# Side-chain replacements in a minibinder against a GntR-family transcriptional regulator

The starting design is an 89-residue minibinder that lays its second and third helices across a mostly helical surface of the target, a transcriptional regulator of the GntR family. All structures and binding changes here come from a model's prediction of each variant's interface, not from measurement.

Target sequence: MTDAHVGLAGQLNRLPQRQVLSDDVYETVKGLIMDSVVAPGTRLNIDALTRELGISQTPIRESLARLESDGLVIKEPLRGYRVSSTLTRAEFEDLFEYRLHIEPWAAGRAAERTSPQDLVRLKDEMLSYTDVPDRPDYDSYKAMAAHDQRFHDLVLELSGNETARQSFARTHCHLHLFRLYYGGGTATQALREHKAVVTAVRKGDPEQAAAAMRAHLEASRARLRPVFDHQ

Starting binder sequence: MDVLEKFEKFINKVREKLEERPDPRVELLLEFAEELYEELEENPNYDKYSAEEMELISEYIYNAVKEVFGDDDLGEIYEDLMEAIEELL

A model of the two together, with the target as the first chain:
Amino acid sequence: MTDAHVGLAGQLNRLPQRQVLSDDVYETVKGLIMDSVVAPGTRLNIDALTRELGISQTPIRESLARLESDGLVIKEPLRGYRVSSTLTRAEFEDLFEYRLHIEPWAAGRAAERTSPQDLVRLKDEMLSYTDVPDRPDYDSYKAMAAHDQRFHDLVLELSGNETARQSFARTHCHLHLFRLYYGGGTATQALREHKAVVTAVRKGDPEQAAAAMRAHLEASRARLRPVFDHQ
Amino acid sequence: MDVLEKFEKFINKVREKLEERPDPRVELLLEFAEELYEELEENPNYDKYSAEEMELISEYIYNAVKEVFGDDDLGEIYEDLMEAIEELL
Repeated sequence: MTDAHVGLAGQLNRLPQRQVLSDDVYETVKGLIMDSVVAPGTRLNIDALTRELGISQTPIRESLARLESDGLVIKEPLRGYRVSSTLTRAEFEDLFEYRLHIEPWAAGRAAERTSPQDLVRLKDEMLSYTDVPDRPDYDSYKAMAAHDQRFHDLVLELSGNETARQSFARTHCHLHLFRLYYGGGTATQALREHKAVVTAVRKGDPEQAAAAMRAHLEASRARLRPVFDHQ
Repeated sequence: MDVLEKFEKFINKVREKLEERPDPRVELLLEFAEELYEELEENPNYDKYSAEEMELISEYIYNAVKEVFGDDDLGEIYEDLMEAIEELL
């Protein structure tokens, strides 16, 4: 018995024992990974989880497959699943280099292409989420993370390049970046930066939209970089 | 202009509440409203989409103010604004 499986079983004991929904297992394990309660590198044994939880293998396998698709666990042949590492500094810098090539261009294209109806969609996304998360954990931040993902996805959609949109989605950057850091003031700053992008897209100004997105990404990178300075 | 004057009155009342008790959520929403007001003041060709934007931001602000301040003195200003916006839709 490993400490990770004991800790996970304790957290999952609050789930219905007779009826296990794949979504409930998925969200619970995701939260534990996002909060580092189940540490990076931890091996997840399906048979041990089945025994300790009294849950069949099917919903557990489905949840782990979804977590693998998210990039939060890694399937190792003949060895089961392992919790993926958080981003290294190099991977973090690579991710932002990619985003800085794609997203400012996409914002500029969105400014060229966006109809009045599309602008209402963009503003509705911005206005629907203005809550400030109140705790430094995934449960408090998950709505902000979901907003962040939807906002950037919508900008990519409005660029008109579906290949760029799908390539961006495969990075899972909203999960990997929020996994590094939860800070109360970060959400308010990010929302104001998103507003600057929306303002530029509304004006139909491609240079301003690209600059606003670039500034947002550079500010986001600067806020997160200090995570790598500890120890 | 009747709608824009009502929108300004709504904005001013909300700003008044924030001066007494700042709130980051209401402040952010008000920034959107102020930006829209300035744009419409400079280019007063209101269309259906401008009306939809005023409606959207006013509704979010009113709901946030009720949640944060629990105050009904904004309600009549809000309803008067929303009636005027509806005539543009």

In the middle of the interface, binder L29, F32, L56, I57 and Y60 gather around target L127. Binder glutamates E31, E35, E39 and E53 face a basic patch made of target K123, R192, K195 and R202. At one end, binder R25 meets the target loop at T130 and D131; at the other, binder Y49 rests on target P116 and Q117.

Each variant is built on and compared with the baseline, meaning the best design so far.

## Around the target loop at T130 and D131

L28Y, on binder helix 2, improves predicted binding. The leucine rests on target L191 alone. The tyrosine keeps that contact, reaches target M126 and T130, and hydrogen-bonds to the M126 backbone. A larger ring with a polar tip probably suits this spot, which offers both nonpolar surface and an accessible backbone group. Y28 is carried forward.

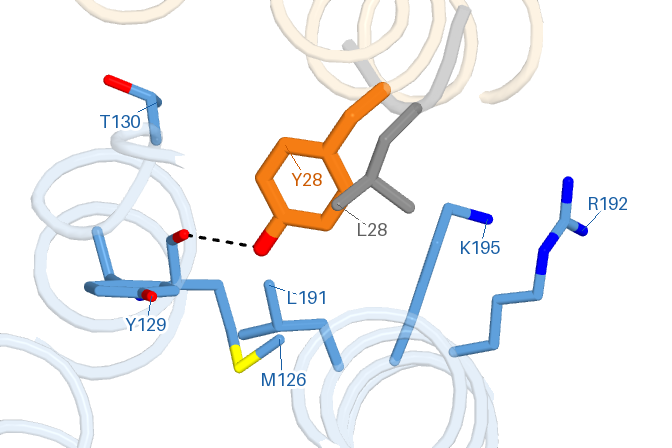
L28Y, with the old side chain in gray, the new one in orange, and target M126, Y129, T130, L191, R192 and K195 in blue. Only one of the repeated predictions is pictured each time, with dashes for its possible hydrogen bonds; the text follows the consensus of the predictions, so the two can differ.

A64K, on helix 3, is predicted to bind better. Alanine has no consistent contact with the target, whereas lysine forms a salt bridge with target D131. The likely benefit is a positive charge on a side chain long enough to reach the acidic loop residue. K64 joins Y28 in the baseline.

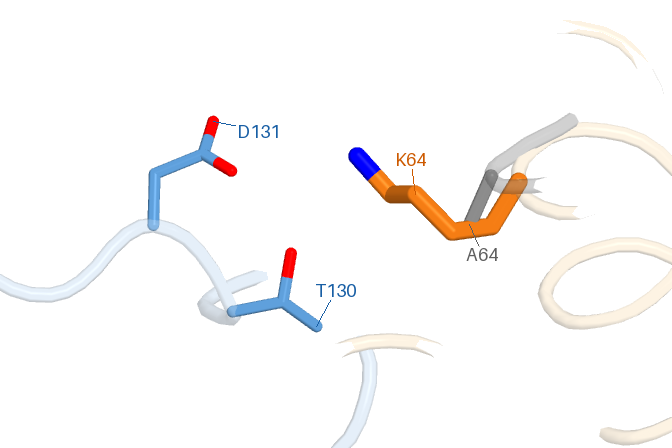
A64K beside target T130 and D131.

## The basic patch and the central contacts

With E31K/K64A, predicted binding is sharply reduced. Binder E31 had a salt bridge to target R192, while K31 only grazes target K195, and A64 gives up the bridge to target D131. Binder F32 and Y49 also lose contact with target K123 and Q117, respectively. Undoing K64 presumably costs something, and a lysine facing basic residues may add to the penalty.

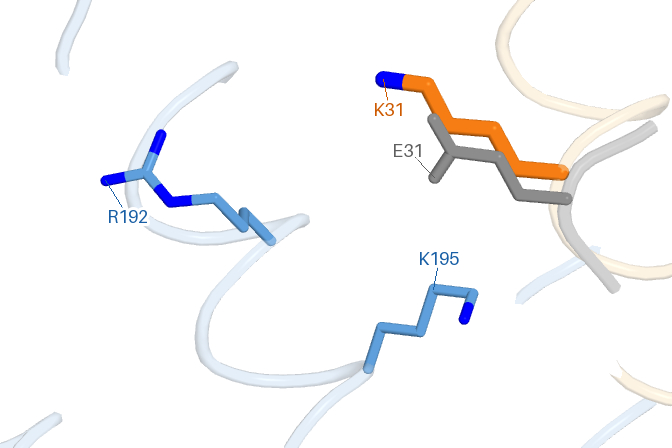
E31K near target R192 and K195.

The Y28F/E53Q variant is predicted to bind much worse. The model cannot place it reliably, so only the old contacts offer clues. Phenylalanine lacks the hydroxyl that binder Y28 offers to the target M126 backbone, and glutamine lacks the charge that pairs E53, on binder helix 3, with target K123 and R202. Either loss, or both, could be responsible.

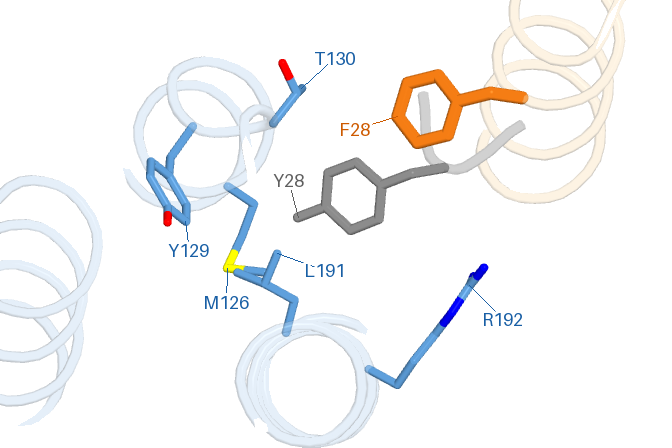
Y28F laid onto the baseline's pose, with target M126, Y129, T130, L191 and R192.

Combining E53D/L56Q on helix 3 greatly reduces predicted binding. Again there is no dependable arrangement of the complex. Aspartate keeps the charge of binder E53 but may be too short to serve both target K123 and R202. Glutamine puts a polar amide where binder L56 lay against target K123, D124 and L127. The two effects cannot be separated here.

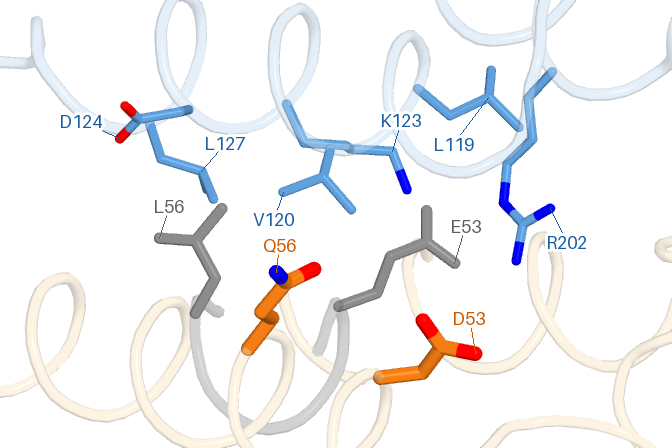
E53D/L56Q superimposed on the baseline's pose, with target L119, V120, K123, D124, L127 and R202.

For E35H, on helix 2, predicted binding is strongly reduced. The glutamate makes a salt bridge to target K195 and a hydrogen bond to target T199; the histidine just brushes T199. The neighboring bridge from binder E31 to target R192 disappears too. A mostly neutral ring seems a poor substitute for a carboxylate on this positive surface.

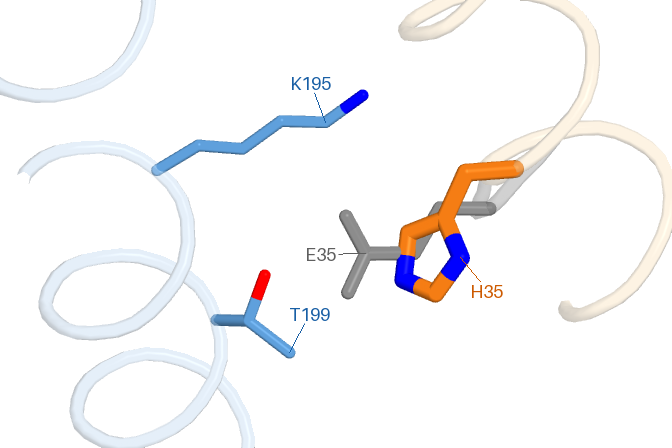
E35H next to target K195 and T199.

Y60R, on helix 3, is predicted to bind far worse. The tyrosine lies on target L127 and S128 and hydrogen-bonds to target D124. Arginine could in principle pair with that aspartate, but the variant's placement is too uncertain to read contacts from. A reasonable inference is that charge cannot stand in for the ring's fit.

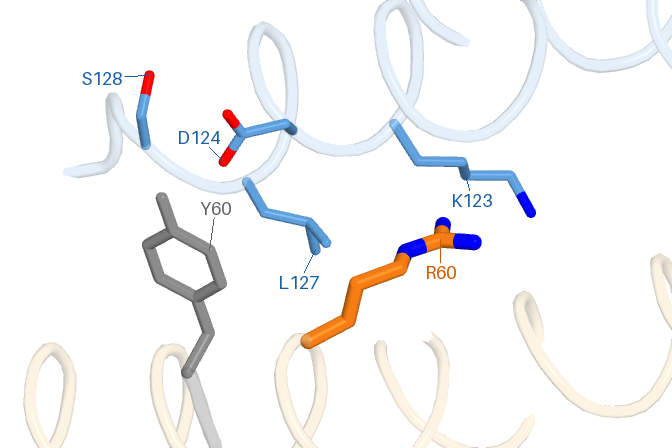
Y60R overlaid on the baseline's pose, with target K123, D124, L127 and S128.

## Binder helix 3 along target V120 to S128

With E52M/I61T, predicted binding is greatly improved. Binder E52 hardly reaches target V120, whereas methionine packs against it, and binder Y49 gains a V120 contact as well. Position 61 has no regular target contact as either isoleucine or threonine. Elsewhere, binder L56 loses its contacts with target K123 and L127, and binder E67 comes close to the like-charged target D131.

Covering a valine with a nonpolar side chain is the most visible explanation, but neither replacement is tested alone, and T61 could act indirectly. Both are kept, making the baseline L28Y/E52M/I61T/A64K.

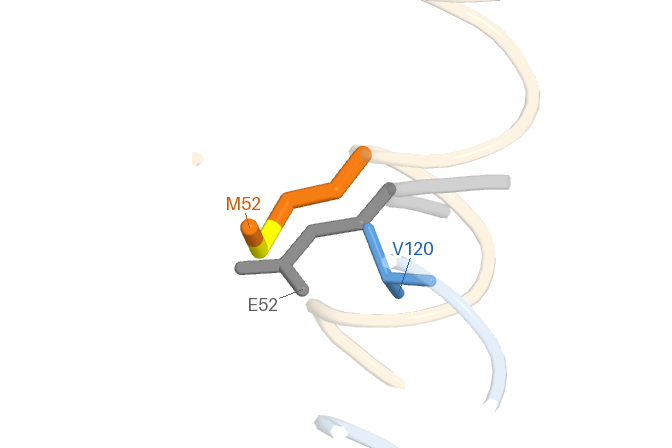
E52M beside target V120.

E53D/Y60P brings a large reduction in predicted binding. Binder D53 holds the salt bridge to target K123 but not the one to R202, consistent with its shorter reach. Binder P60 only skims target L127 and T130 and has no hydrogen bond to target D124. Packing shifts on helix 2 as well, where binder L29 leaves target L127. Proline also tends to distort helices, so there are several plausible causes.

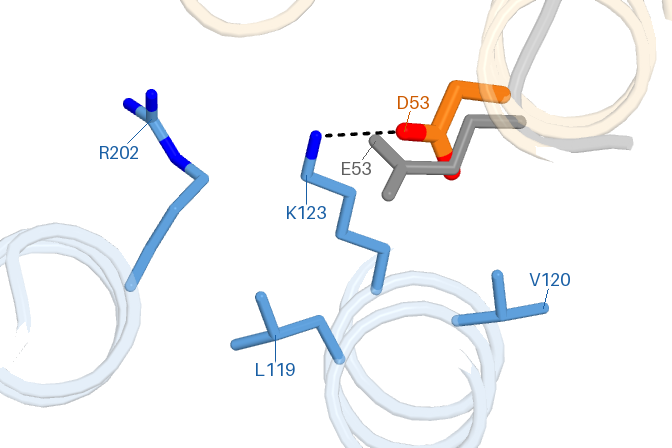
E53D among target L119, V120, K123 and R202.

## Binder helix 2 and the neighboring loop contacts

E31D is predicted to bind worse. In the current baseline, binder E31 makes only a glancing contact with target K195, and aspartate does the same. The contacts do not explain this result.

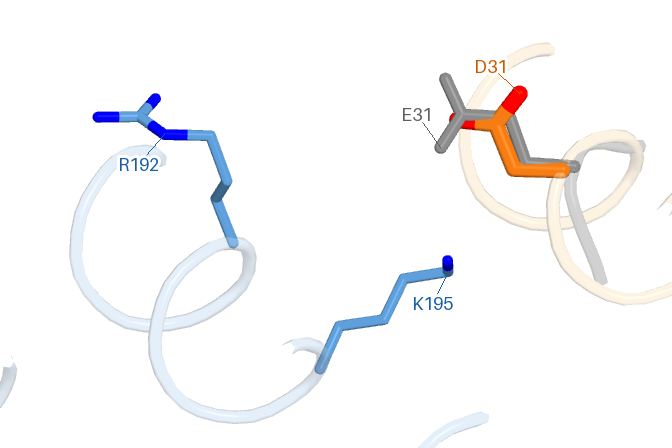
E31D near target R192 and K195.

Predicted binding is reduced by L29H. Like the leucine, histidine sits against target L127 and T130, and it adds a hydrogen bond to the L127 backbone. Binder L56 regains target K123 and L127, but binder I57 loses L127 and binder Y49 loses target V120. The extra hydrogen bond may not repay the cost of putting a polar ring into a nonpolar cluster.

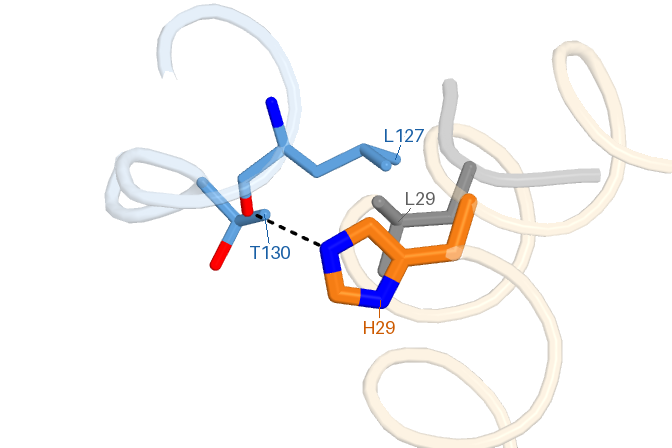
L29H with target L127 and T130.

Y28L, which restores the starting residue, is predicted to bind worse. Leucine touches target T130 and L191 but loses both the packing on target M126 and the hydrogen bond to its backbone. Binder E35 regains a hydrogen bond to target T199, apparently without making up the difference. This agrees with the earlier L28Y result, now in a different background.

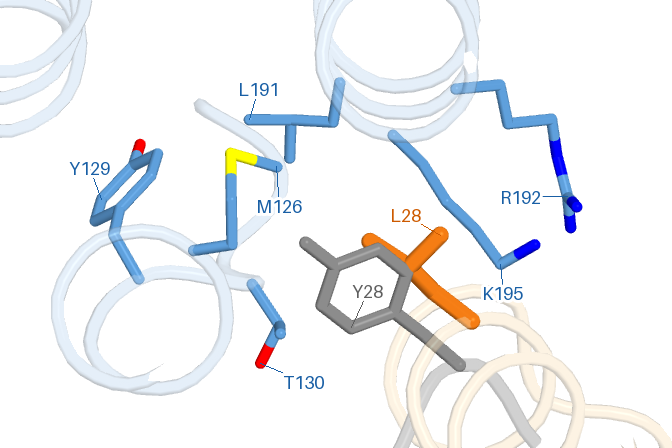
Y28L with target M126, Y129, T130, L191, R192 and K195.

For E31K/K64N, predicted binding is much reduced. Binder N64 hydrogen-bonds to target T130 in place of the lysine's salt bridge to target D131, and binder Y49 slips off target V120. Binder position 31 remains in marginal contact with target K195, but now shares its charge. Both E31K variants also remove K64, so the cost of the charge reversal alone is unknown.

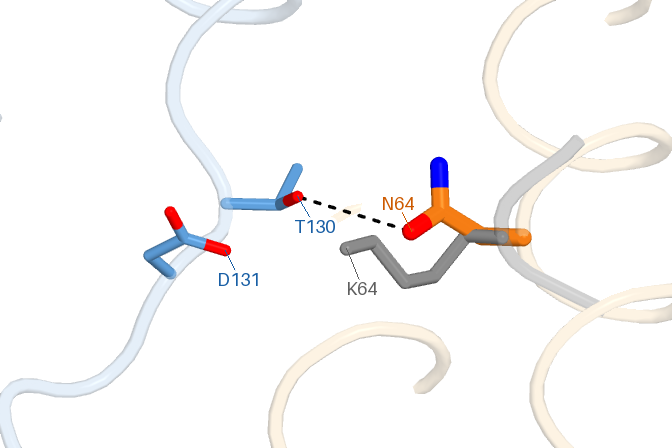
K64N beside target T130 and D131.

## Contacts at target R202 and D124

The E39Y/L56K variant is predicted to bind much worse. On helix 2, binder Y39 leans on target R202 where the glutamate had a salt bridge. On helix 3, binder K56 keeps the leucine's contact with target D124, adds a salt bridge to it, and reaches target V120. The lost bridge may outweigh the new one, or lysine may be unwelcome near target K123; the pair leaves this open.

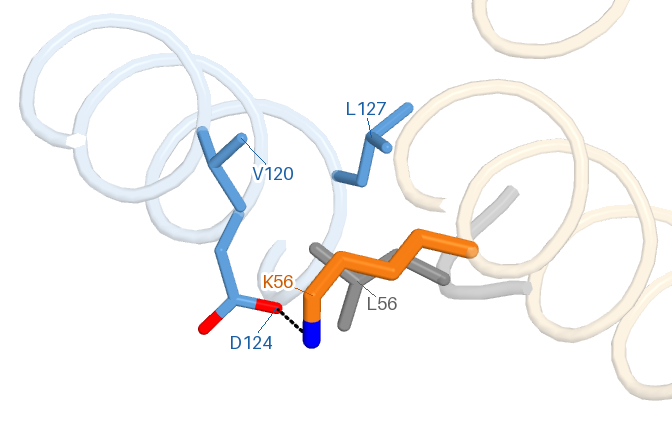
L56K with target V120, D124 and L127.

Y60I strongly reduces predicted binding. Isoleucine still touches target L127, but lacks the tyrosine's contact with target S128 and its hydrogen bond to target D124. Binder L29 and Y49 also lose target L127 and V120, respectively. Together with Y60R, this suggests that the site favors a broad ring with a polar tip over a simply hydrophobic or positive side chain.

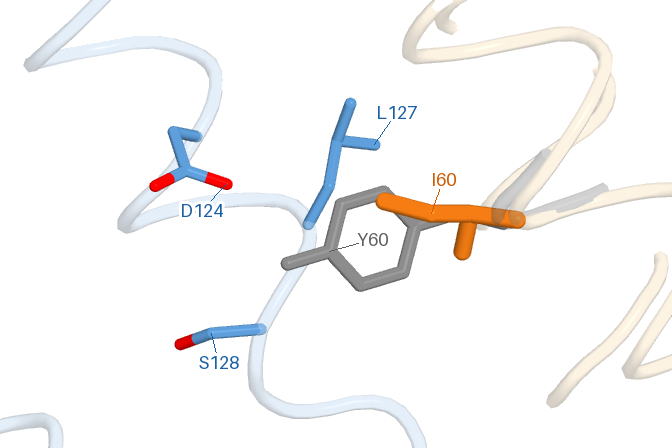
Y60I with target D124, L127 and S128.

## The interface as a whole

The best design is L28Y/E52M/I61T/A64K. It is predicted to bind far better than the start, and its interface is modelled with confidence.

Final binder sequence: MDVLEKFEKFINKVREKLEERPDPRVEYLLEFAEELYEELEENPNYDKYSAMEMELISEYTYNKVKEVFGDDDLGEIYEDLMEAIEELL

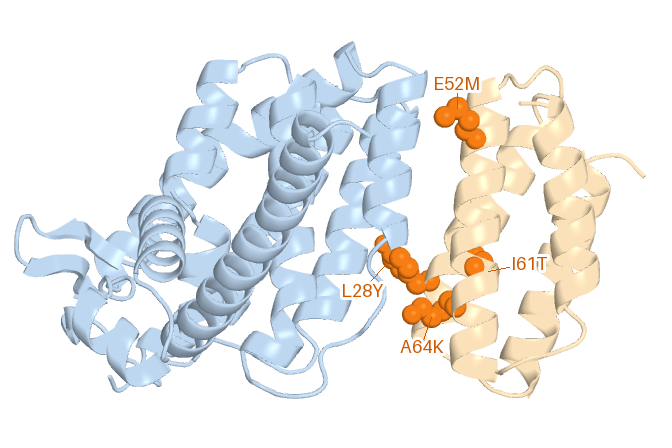
The final complex, with the target in pale blue, the binder in pale orange, and side chains that differ from the start as orange spheres.

The predictions favor a nonpolar center around target L127, supplied by binder L29, F32 and I57, flanked by tyrosines that both pack and hydrogen-bond: binder Y28 at target M126 and binder Y60 at target D124. F32 and I57 are never varied, so their role rests on contacts alone. Nonpolar cover for target V120 from binder M52 and Y49 also looks favorable, though M52 enters only together with T61.

Around that center, the predictions favor long side chains of complementary charge: binder E35 for target K195, binder E53 for target K123 and R202, binder E39 for R202, and binder K64 for target D131. Single replacements support E35 and K64, while the case for E39 and E53 comes from paired ones. At binder position 31, glutamate is preferred to aspartate.

The predictions argue against neutralizing, reversing or shortening the acids that face the basic patch, putting histidine at binder position 29, and giving up the tyrosine at 28 or 60. A new hydrogen bond or salt bridge is not enough by itself, since several variants gain one and are still predicted to bind worse.